Biochemist: The target is the bacterial ribonuclease VapC, with this sequence: MTLCDAGPLVALIDADEADHETCALALRTLALPLVTTWPAFTEAMYLLGRAGGSAGQQALWKLRLSRRLKIAELSRTAVERSATLMVKYADRPMDLADATLVALAEERGERRIFTLDDDFRVYRIHGRTRFEIIPS

The starting nanobody is: QLQLVESGGGLVQAGGSLRLSCTASGSSAYMGWFRQGPGKEREFVAYIDIVLDLTYYADSVKGRFTISRDNAKNTLYLQMNSLKSEDTAVYYCAAARSPSWPGPVWGKGTRVTVSS

Backbone model:
Amino acid sequence: MTLCDAGPLVALIDADEADHETCALALRTLALPLVTTWPAFTEAMYLLGRAGGSAGQQALWKLRLSRRLKIAELSRTAVERSATLMVKYADRPMDLADATLVALAEERGERRIFTLDDDFRVYRIHGRTRFEIIPS
Amino acid sequence: QLQLVESGGGLVQAGGSLRLSCTASGSSAYMGWFRQGPGKEREFVAYIDIVLDLTYYADSVKGRFTISRDNAKNTLYLQMNSLKSEDTAVYYCAAARSPSWPGPVWGKGTRVTVSS
């Protein structure tokens, strides 16, 4: 199972994104569905709406509705952990989407993340474990 | 420079079937079919998101037409079943880089005529 940040979702949908080909190639190595959080999905929806309006938004919805993407619900513990993580990484700063993905990784015991954000090289799962970042 | 070459058009009886093909000279993110009937504007028929392998259809063709592709041959297909006289048109293969279809590349078109 692979967690997914907003960056690759946007890059997969819009070929004018600089990282489109990199993400398309990386996707071939990943098992579906990808798993994201509502904050990360909302960020992708915003970016695609800015770039391509309703057509971009509909493309992202199709990815979810075809079950190629799952949006994980956060437990109360994961919500509270997200707030703690944002304090811990305040110097970056860590945004909410990143915090929810780290909290989800901790709760589910997942290390693999599909992301274009180099900050995931800094974040630690349970304060110790590195993410396995795709693409590497 | 991406080039698109359509084939497979022809004359077919109502209720019949026809398969259109489109061979691409290179890669694209979105490929699809549009059509233009006599005296009408060009309209969307179907497209596929190449990377995600997701298909989209106009309401007028859902359940009758199937879009597919062969990655090895870089070829897009449109299987048209239960054809109606209203499907008579020039069918164009098209390619674009994003879902809004900005500045698409067009093929020359292939004519489909559905007779009663």

How does it sit on the target?

Structural biologist: The structures and binding effects here are plausible, but all are computed rather than measured. Numbering runs sequentially along each chain, not by an antibody scheme.

The binder's Tyr30 rests on target Ile13 and hydrogen-bonds to its backbone. Binder Arg97 grips a target loop, with hydrogen bonds to the Ala15 backbone and a salt bridge to Asp16. Binder Pro99 lies against target Ile13, Ala55 and Ala59, while the binder's stretch from Val51 to Tyr56 meets target Ala24, Lys62, Leu63 and Arg68.

Biochemist: Round one puts tyrosine in place of the binder's Leu52 and threonine in place of Ser98. What happens?

Structural biologist: It ranks far worse than the start, which remains the current lead. Leu52 nestles against target Leu63, with a backbone hydrogen bond to Arg68, while Ser98 only grazes the target. The variant cannot be placed reliably, so crowding by the larger ring is just a possibility.

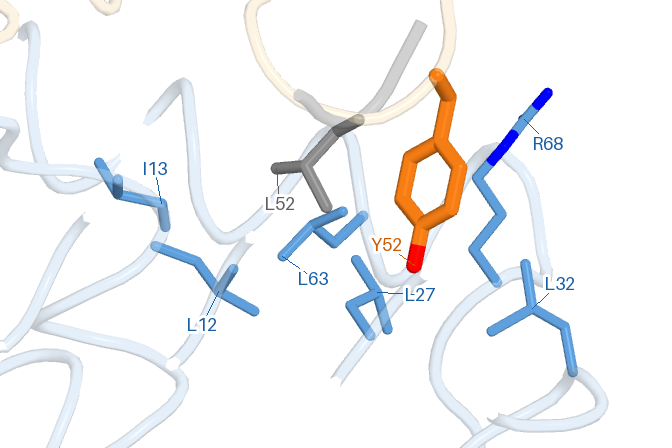
Tyrosine (orange) in place of Leu52 (gray), with target residues including Leu63 and Arg68 in blue. The close-ups each come from a single predicted structure, whose polar contacts are dashed; the text follows the consensus of the predictions, so the two can differ.

Biochemist: What about alanine in place of Val51 and isoleucine in place of Leu54?

Structural biologist: Predicted binding is weaker. Valine sits against target Ala24, which the shorter alanine hardly reaches. Ile54 keeps contact with target Lys62 and Arg68 and adds Leu63, but binder Thr55 loses its backbone hydrogen bond to Lys62. Either loss could matter.

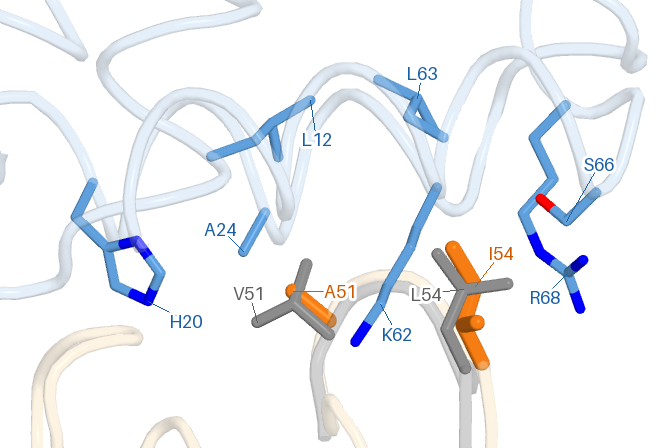
Alanine in place of Val51 and isoleucine in place of Leu54, near target Ala24, Lys62, Leu63 and Arg68.

Biochemist: And phenylalanine in place of Tyr30, with tryptophan in place of Val51?

Structural biologist: A large predicted loss, with no dependable binding arrangement. Phenylalanine lacks the hydroxyl that presumably bonds to target Ile13, and tryptophan may be too bulky beside target Ala24. Their effects cannot be separated.

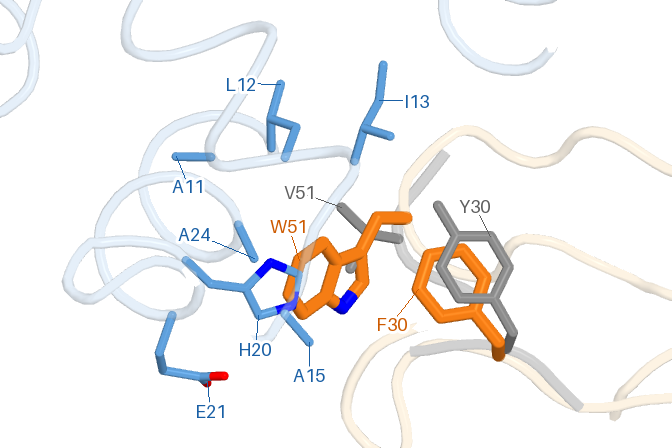
Phenylalanine in place of Tyr30 and tryptophan in place of Val51, laid onto the earlier design's pose near target Ile13, His20 and Ala24.

Biochemist: Round four has serine in place of Asp49 and phenylalanine in place of Tyr56.

Structural biologist: That ranks better and becomes the current lead. Phe56 keeps the contact with target Lys62 and adds Ala59, a small nonpolar surface that may suit the less polar ring. Nearby packing shifts too, with binder Leu52 trading target Leu63 for Leu12. Position 49 has no persistent target contact either way, but could contribute indirectly.

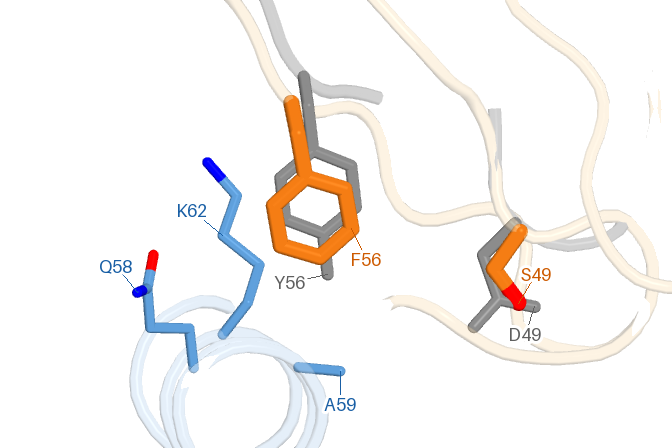
Serine in place of Asp49 and phenylalanine in place of Tyr56, with target Gln58, Ala59 and Lys62.

Biochemist: How do phenylalanine in place of Arg97 and isoleucine in place of Ser98 fare?

Structural biologist: They are predicted to impair binding severely, leaving the nanobody's position uncertain. Arg97 pairs with target Asp16, and Ser98 rests on target Asp14. Two hydrophobic replacements probably suit this acidic loop poorly.

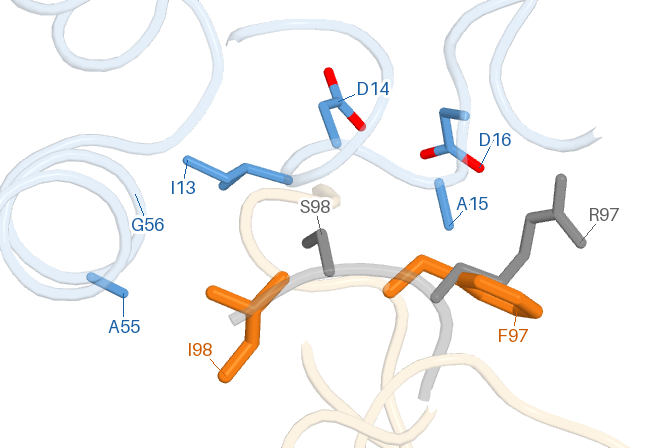
Phenylalanine in place of Arg97 and isoleucine in place of Ser98, beside target Asp14, Ala15 and Asp16.

Biochemist: Round six puts threonine in place of Ser98 and asparagine in place of Gly103.

Structural biologist: A predicted gain, and both substitutions carry forward. The contacts don't explain it: Thr98 only brushes target Asp14, where serine packs, and position 103 has no lasting contact before or after. Threonine's acceptance here does point to Tyr52 as the likelier problem in round one.

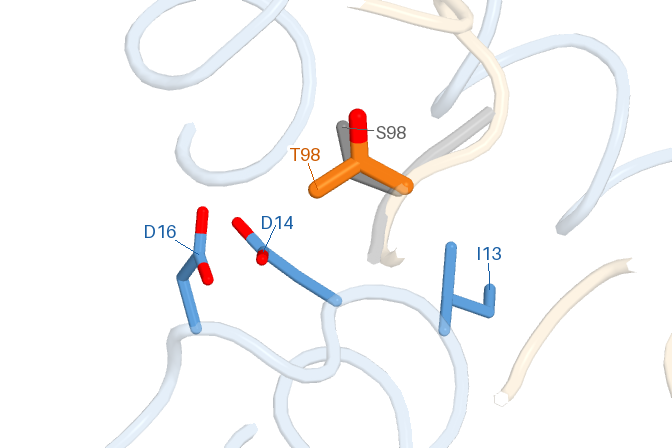
Threonine in place of Ser98, near target Ile13, Asp14 and Asp16.

Biochemist: What of asparagine in place of Tyr30 and threonine in place of Ser100?

Structural biologist: Predicted binding is much weaker, and no reliable placement emerges. Asparagine is probably too short to reproduce tyrosine's packing and hydrogen bond at target Ile13. Ser100 merely skims target Gly52 and Ala55, though a branched replacement could also interfere.

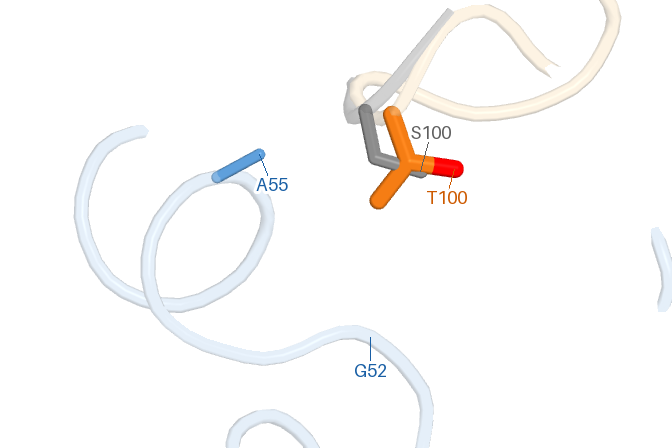
Threonine in place of Ser100, near target Gly52 and Ala55.

Biochemist: Round eight brings aspartate in place of Leu54 and phenylalanine in place of Trp101.

Structural biologist: The pair is predicted to improve binding and joins the current lead. Leucine lies against target Lys62, Leu63 and Arg68; aspartate keeps the Lys62 contact and forms a salt bridge with Arg68. A negative charge plausibly suits that basic patch, even though binder Asp53 loses its backbone hydrogen bond there. Position 101 makes no consistent contact, but its contribution isn't isolated.

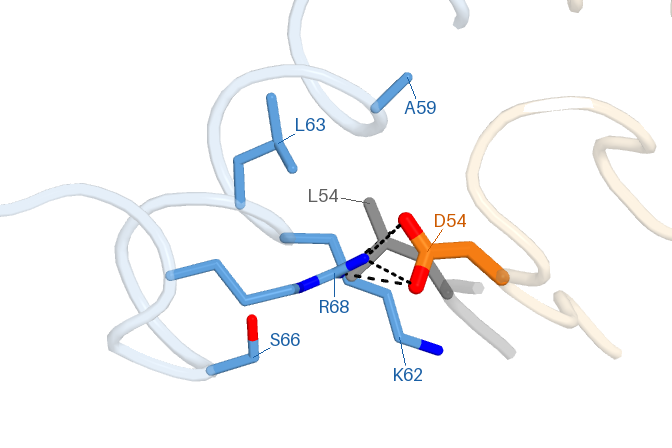
Aspartate in place of Leu54, with target Lys62, Leu63 and Arg68.

Biochemist: And with leucine in place of Asp54 and tyrosine in place of Phe56?

Structural biologist: Restoring those starting residues ranks worse. The salt bridge to target Arg68 disappears, as does binder Thr55's hydrogen bond to target Lys62. Tyr56 hydrogen-bonds to target Gln58 but gives up phenylalanine's packing across Gln58, Ala59 and Lys62. The new bond apparently doesn't compensate.

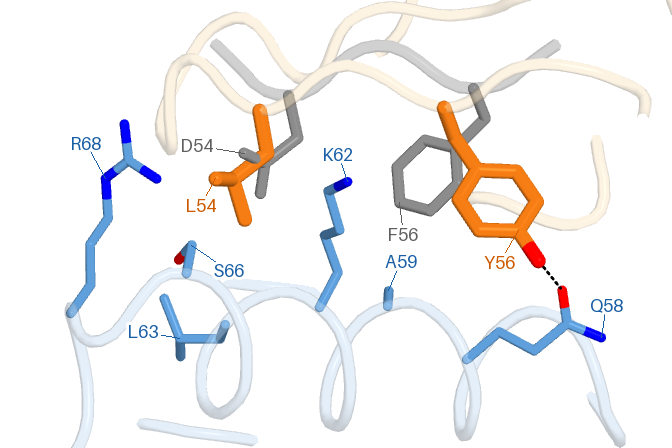
Leucine in place of Asp54 and tyrosine in place of Phe56, with target Gln58, Ala59, Lys62 and Arg68.

Biochemist: Round ten has valine in place of Tyr47 and tryptophan in place of Thr55.

Structural biologist: It ranks far worse, for reasons the contacts leave unclear. Trp55 retains the backbone hydrogen bond to target Lys62, and Val47 loses only a glancing touch on target Ala55. Perhaps Tyr47 supports the binder's own loops.

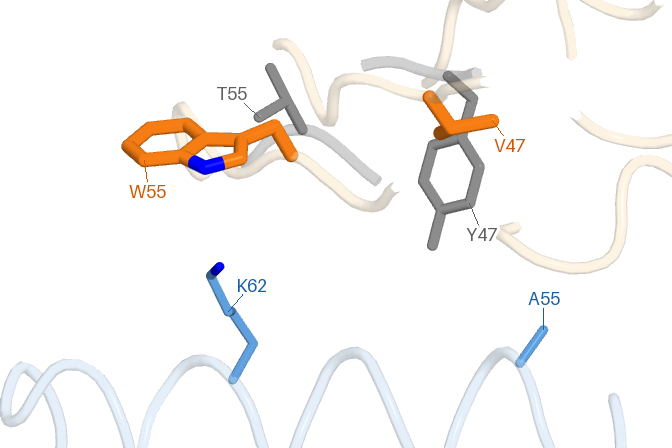
Valine in place of Tyr47 and tryptophan in place of Thr55, near target Ala55 and Lys62.

Biochemist: What if tryptophan in place of Thr55 comes with lysine in place of Thr98?

Structural biologist: Predicted binding is essentially unchanged, so the current lead stays. There, Thr98 now rests on target Asp14. Lysine adds salt bridges to target Asp14 and Asp16 and a hydrogen bond to the Ala51 backbone, without net benefit. Trp55 again keeps its backbone bond. This implicates Val47 in the previous round, unless lysine is masking a cost of tryptophan.

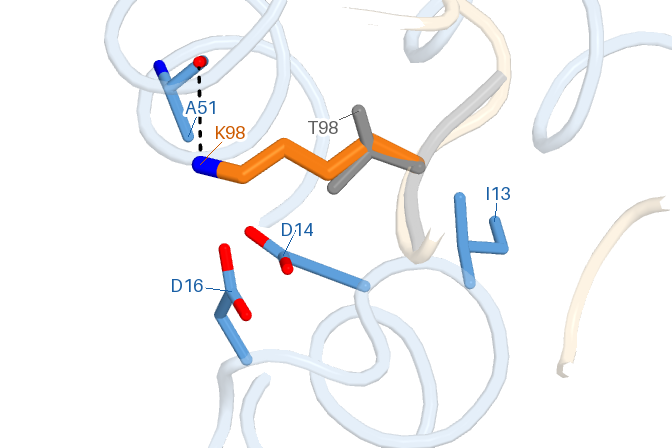
Lysine in place of Thr98, with target Asp14, Asp16 and Ala51.

Biochemist: Next is phenylalanine in place of Tyr30 and leucine in place of Pro99.

Structural biologist: The predicted loss is large, with no trustworthy model of the complex. Both original residues contact target Ile13. Losing the tyrosine hydroxyl, the proline's restraint on its loop, or both could be responsible.

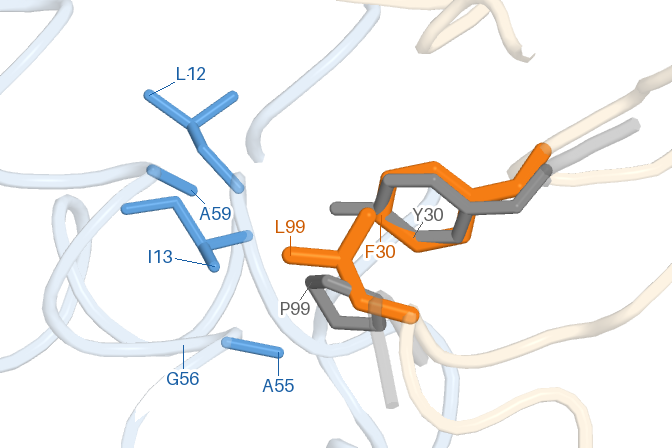
Phenylalanine in place of Tyr30 and leucine in place of Pro99, near target Ile13, Ala55 and Ala59.

Biochemist: How about proline in place of both Asp54 and Ser100?

Structural biologist: That ranks far worse and finds no convincing fit. Proline cannot supply Asp54's salt bridge to target Arg68, and its restricted backbone might distort either loop, even where Ser100 has little contact to lose.

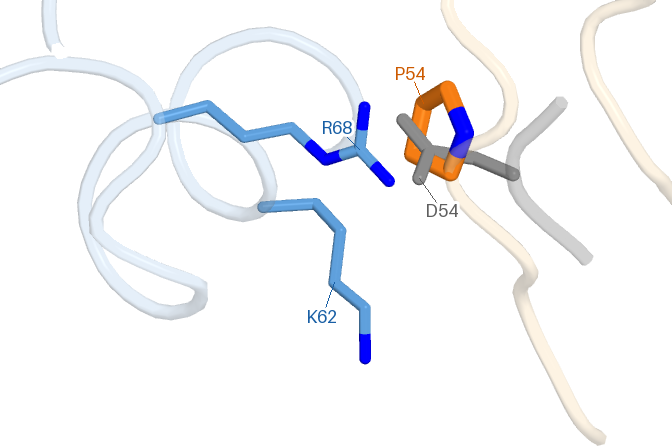
Proline in place of Asp54, beside target Lys62 and Arg68.

Biochemist: Round fourteen puts alanine in place of Thr55 and tyrosine in place of Ser100.

Structural biologist: Together they are predicted to impair binding. Ala55 preserves the backbone bond to target Lys62. Tyr100 packs more than serine, against target Ala51 and Gly52, but binder Thr98 loses its hold on target Asp14. The ring may displace the loop, or threonine's side chain at 55 may help shape the binder.

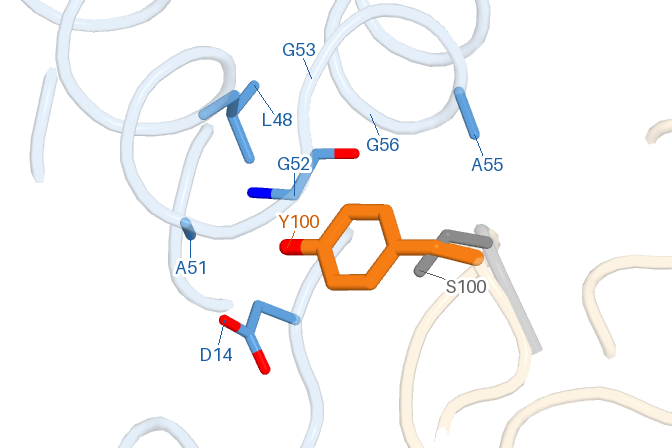
Tyrosine in place of Ser100, with target Asp14, Ala51, Gly52 and Ala55.

Biochemist: And leucine in place of Ala29, with asparagine in place of Arg97?

Structural biologist: Predicted binding is far weaker, and the arrangement is unresolved. Asparagine has neither arginine's reach nor its charge for target Asp16, which fits round five. Leucine might also crowd target Ala15 and His20, which Ala29 only just touches.

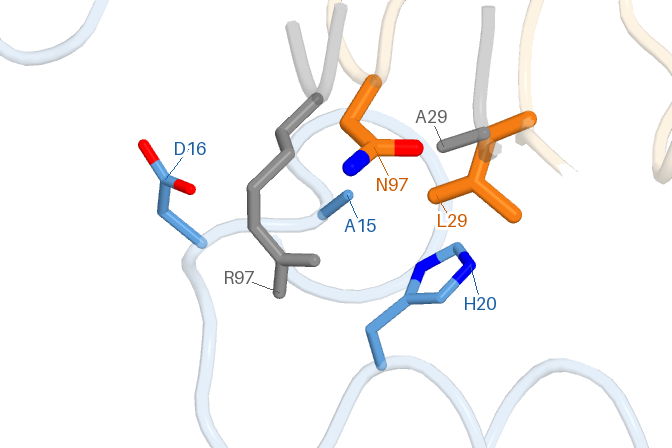
Leucine in place of Ala29 and asparagine in place of Arg97, near target Ala15, Asp16 and His20.

Biochemist: What about threonine in place of Ser28 and tyrosine in place of Phe56?

Structural biologist: It ranks about level, and neither is kept. Position 28 has no regular target contact in either form. Tyr56 keeps packing against target Lys62 but not Gln58 or Ala59, and binder Tyr30 loses its packing on target Ile13. Since either ring seems acceptable at 56, losing Asp54 probably explains round nine, and Phe56 cannot safely take the credit for round four.

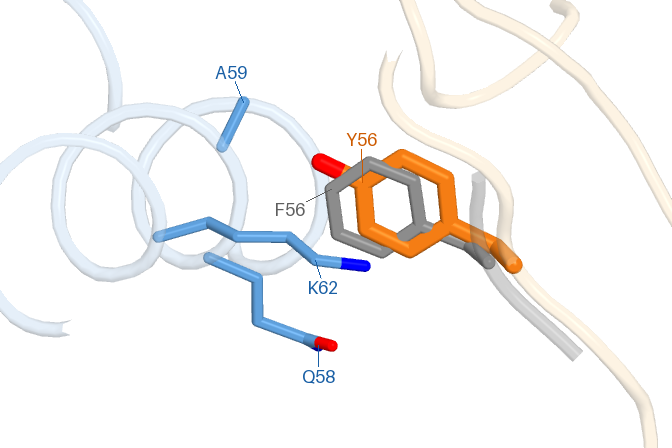
Tyrosine in place of Phe56, with target Gln58, Ala59 and Lys62.

Biochemist: Which design is best overall?

Structural biologist: The one from round eight, which ranks far better than the start and has a confidently predicted interface. It carries Ser49, Asp54, Phe56, Thr98, Phe101 and Asn103: QLQLVESGGGLVQAGGSLRLSCTASGSSAYMGWFRQGPGKEREFVAYISIVLDDTFYADSVKGRFTISRDNAKNTLYLQMNSLKSEDTAVYYCAAARTPSFPNPVWGKGTRVTVSS

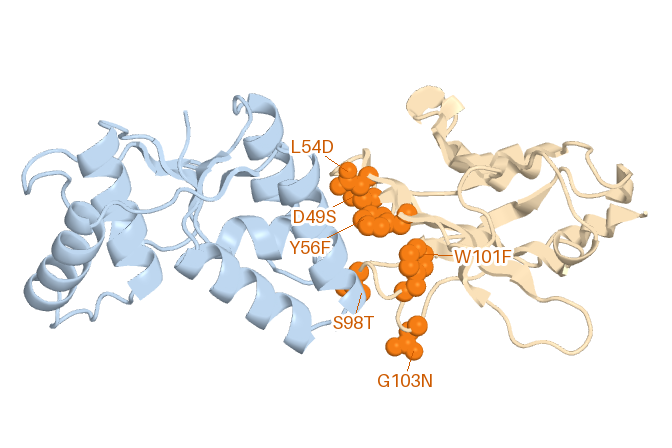
The whole final complex, with the target pale blue, the binder pale orange and side chains that differ from the start as orange spheres.

Biochemist: So what does this target want from a binder?

Structural biologist: The predictions favor keeping binder Tyr30 and Pro99 against target Ile13, and matching charges at two sites: binder Arg97 with target Asp16, and binder Asp54 with target Arg68. They also favor modest hydrophobic side chains at binder positions 51 and 52, facing target Ala24 and Leu63, and an aromatic ring at 56 against target Lys62. Backbone hydrogen bonds from binder 52 and 55 complete that patch.

Because substitutions come in pairs, these individual preferences are inferences. The patterns to avoid appear to be removing those charges or the Tyr30 hydroxyl, putting large rings at binder 51, 52 or 100, adding prolines to the contact loops, and shrinking binder Tyr47. Extra contacts alone do not ensure stronger predicted binding.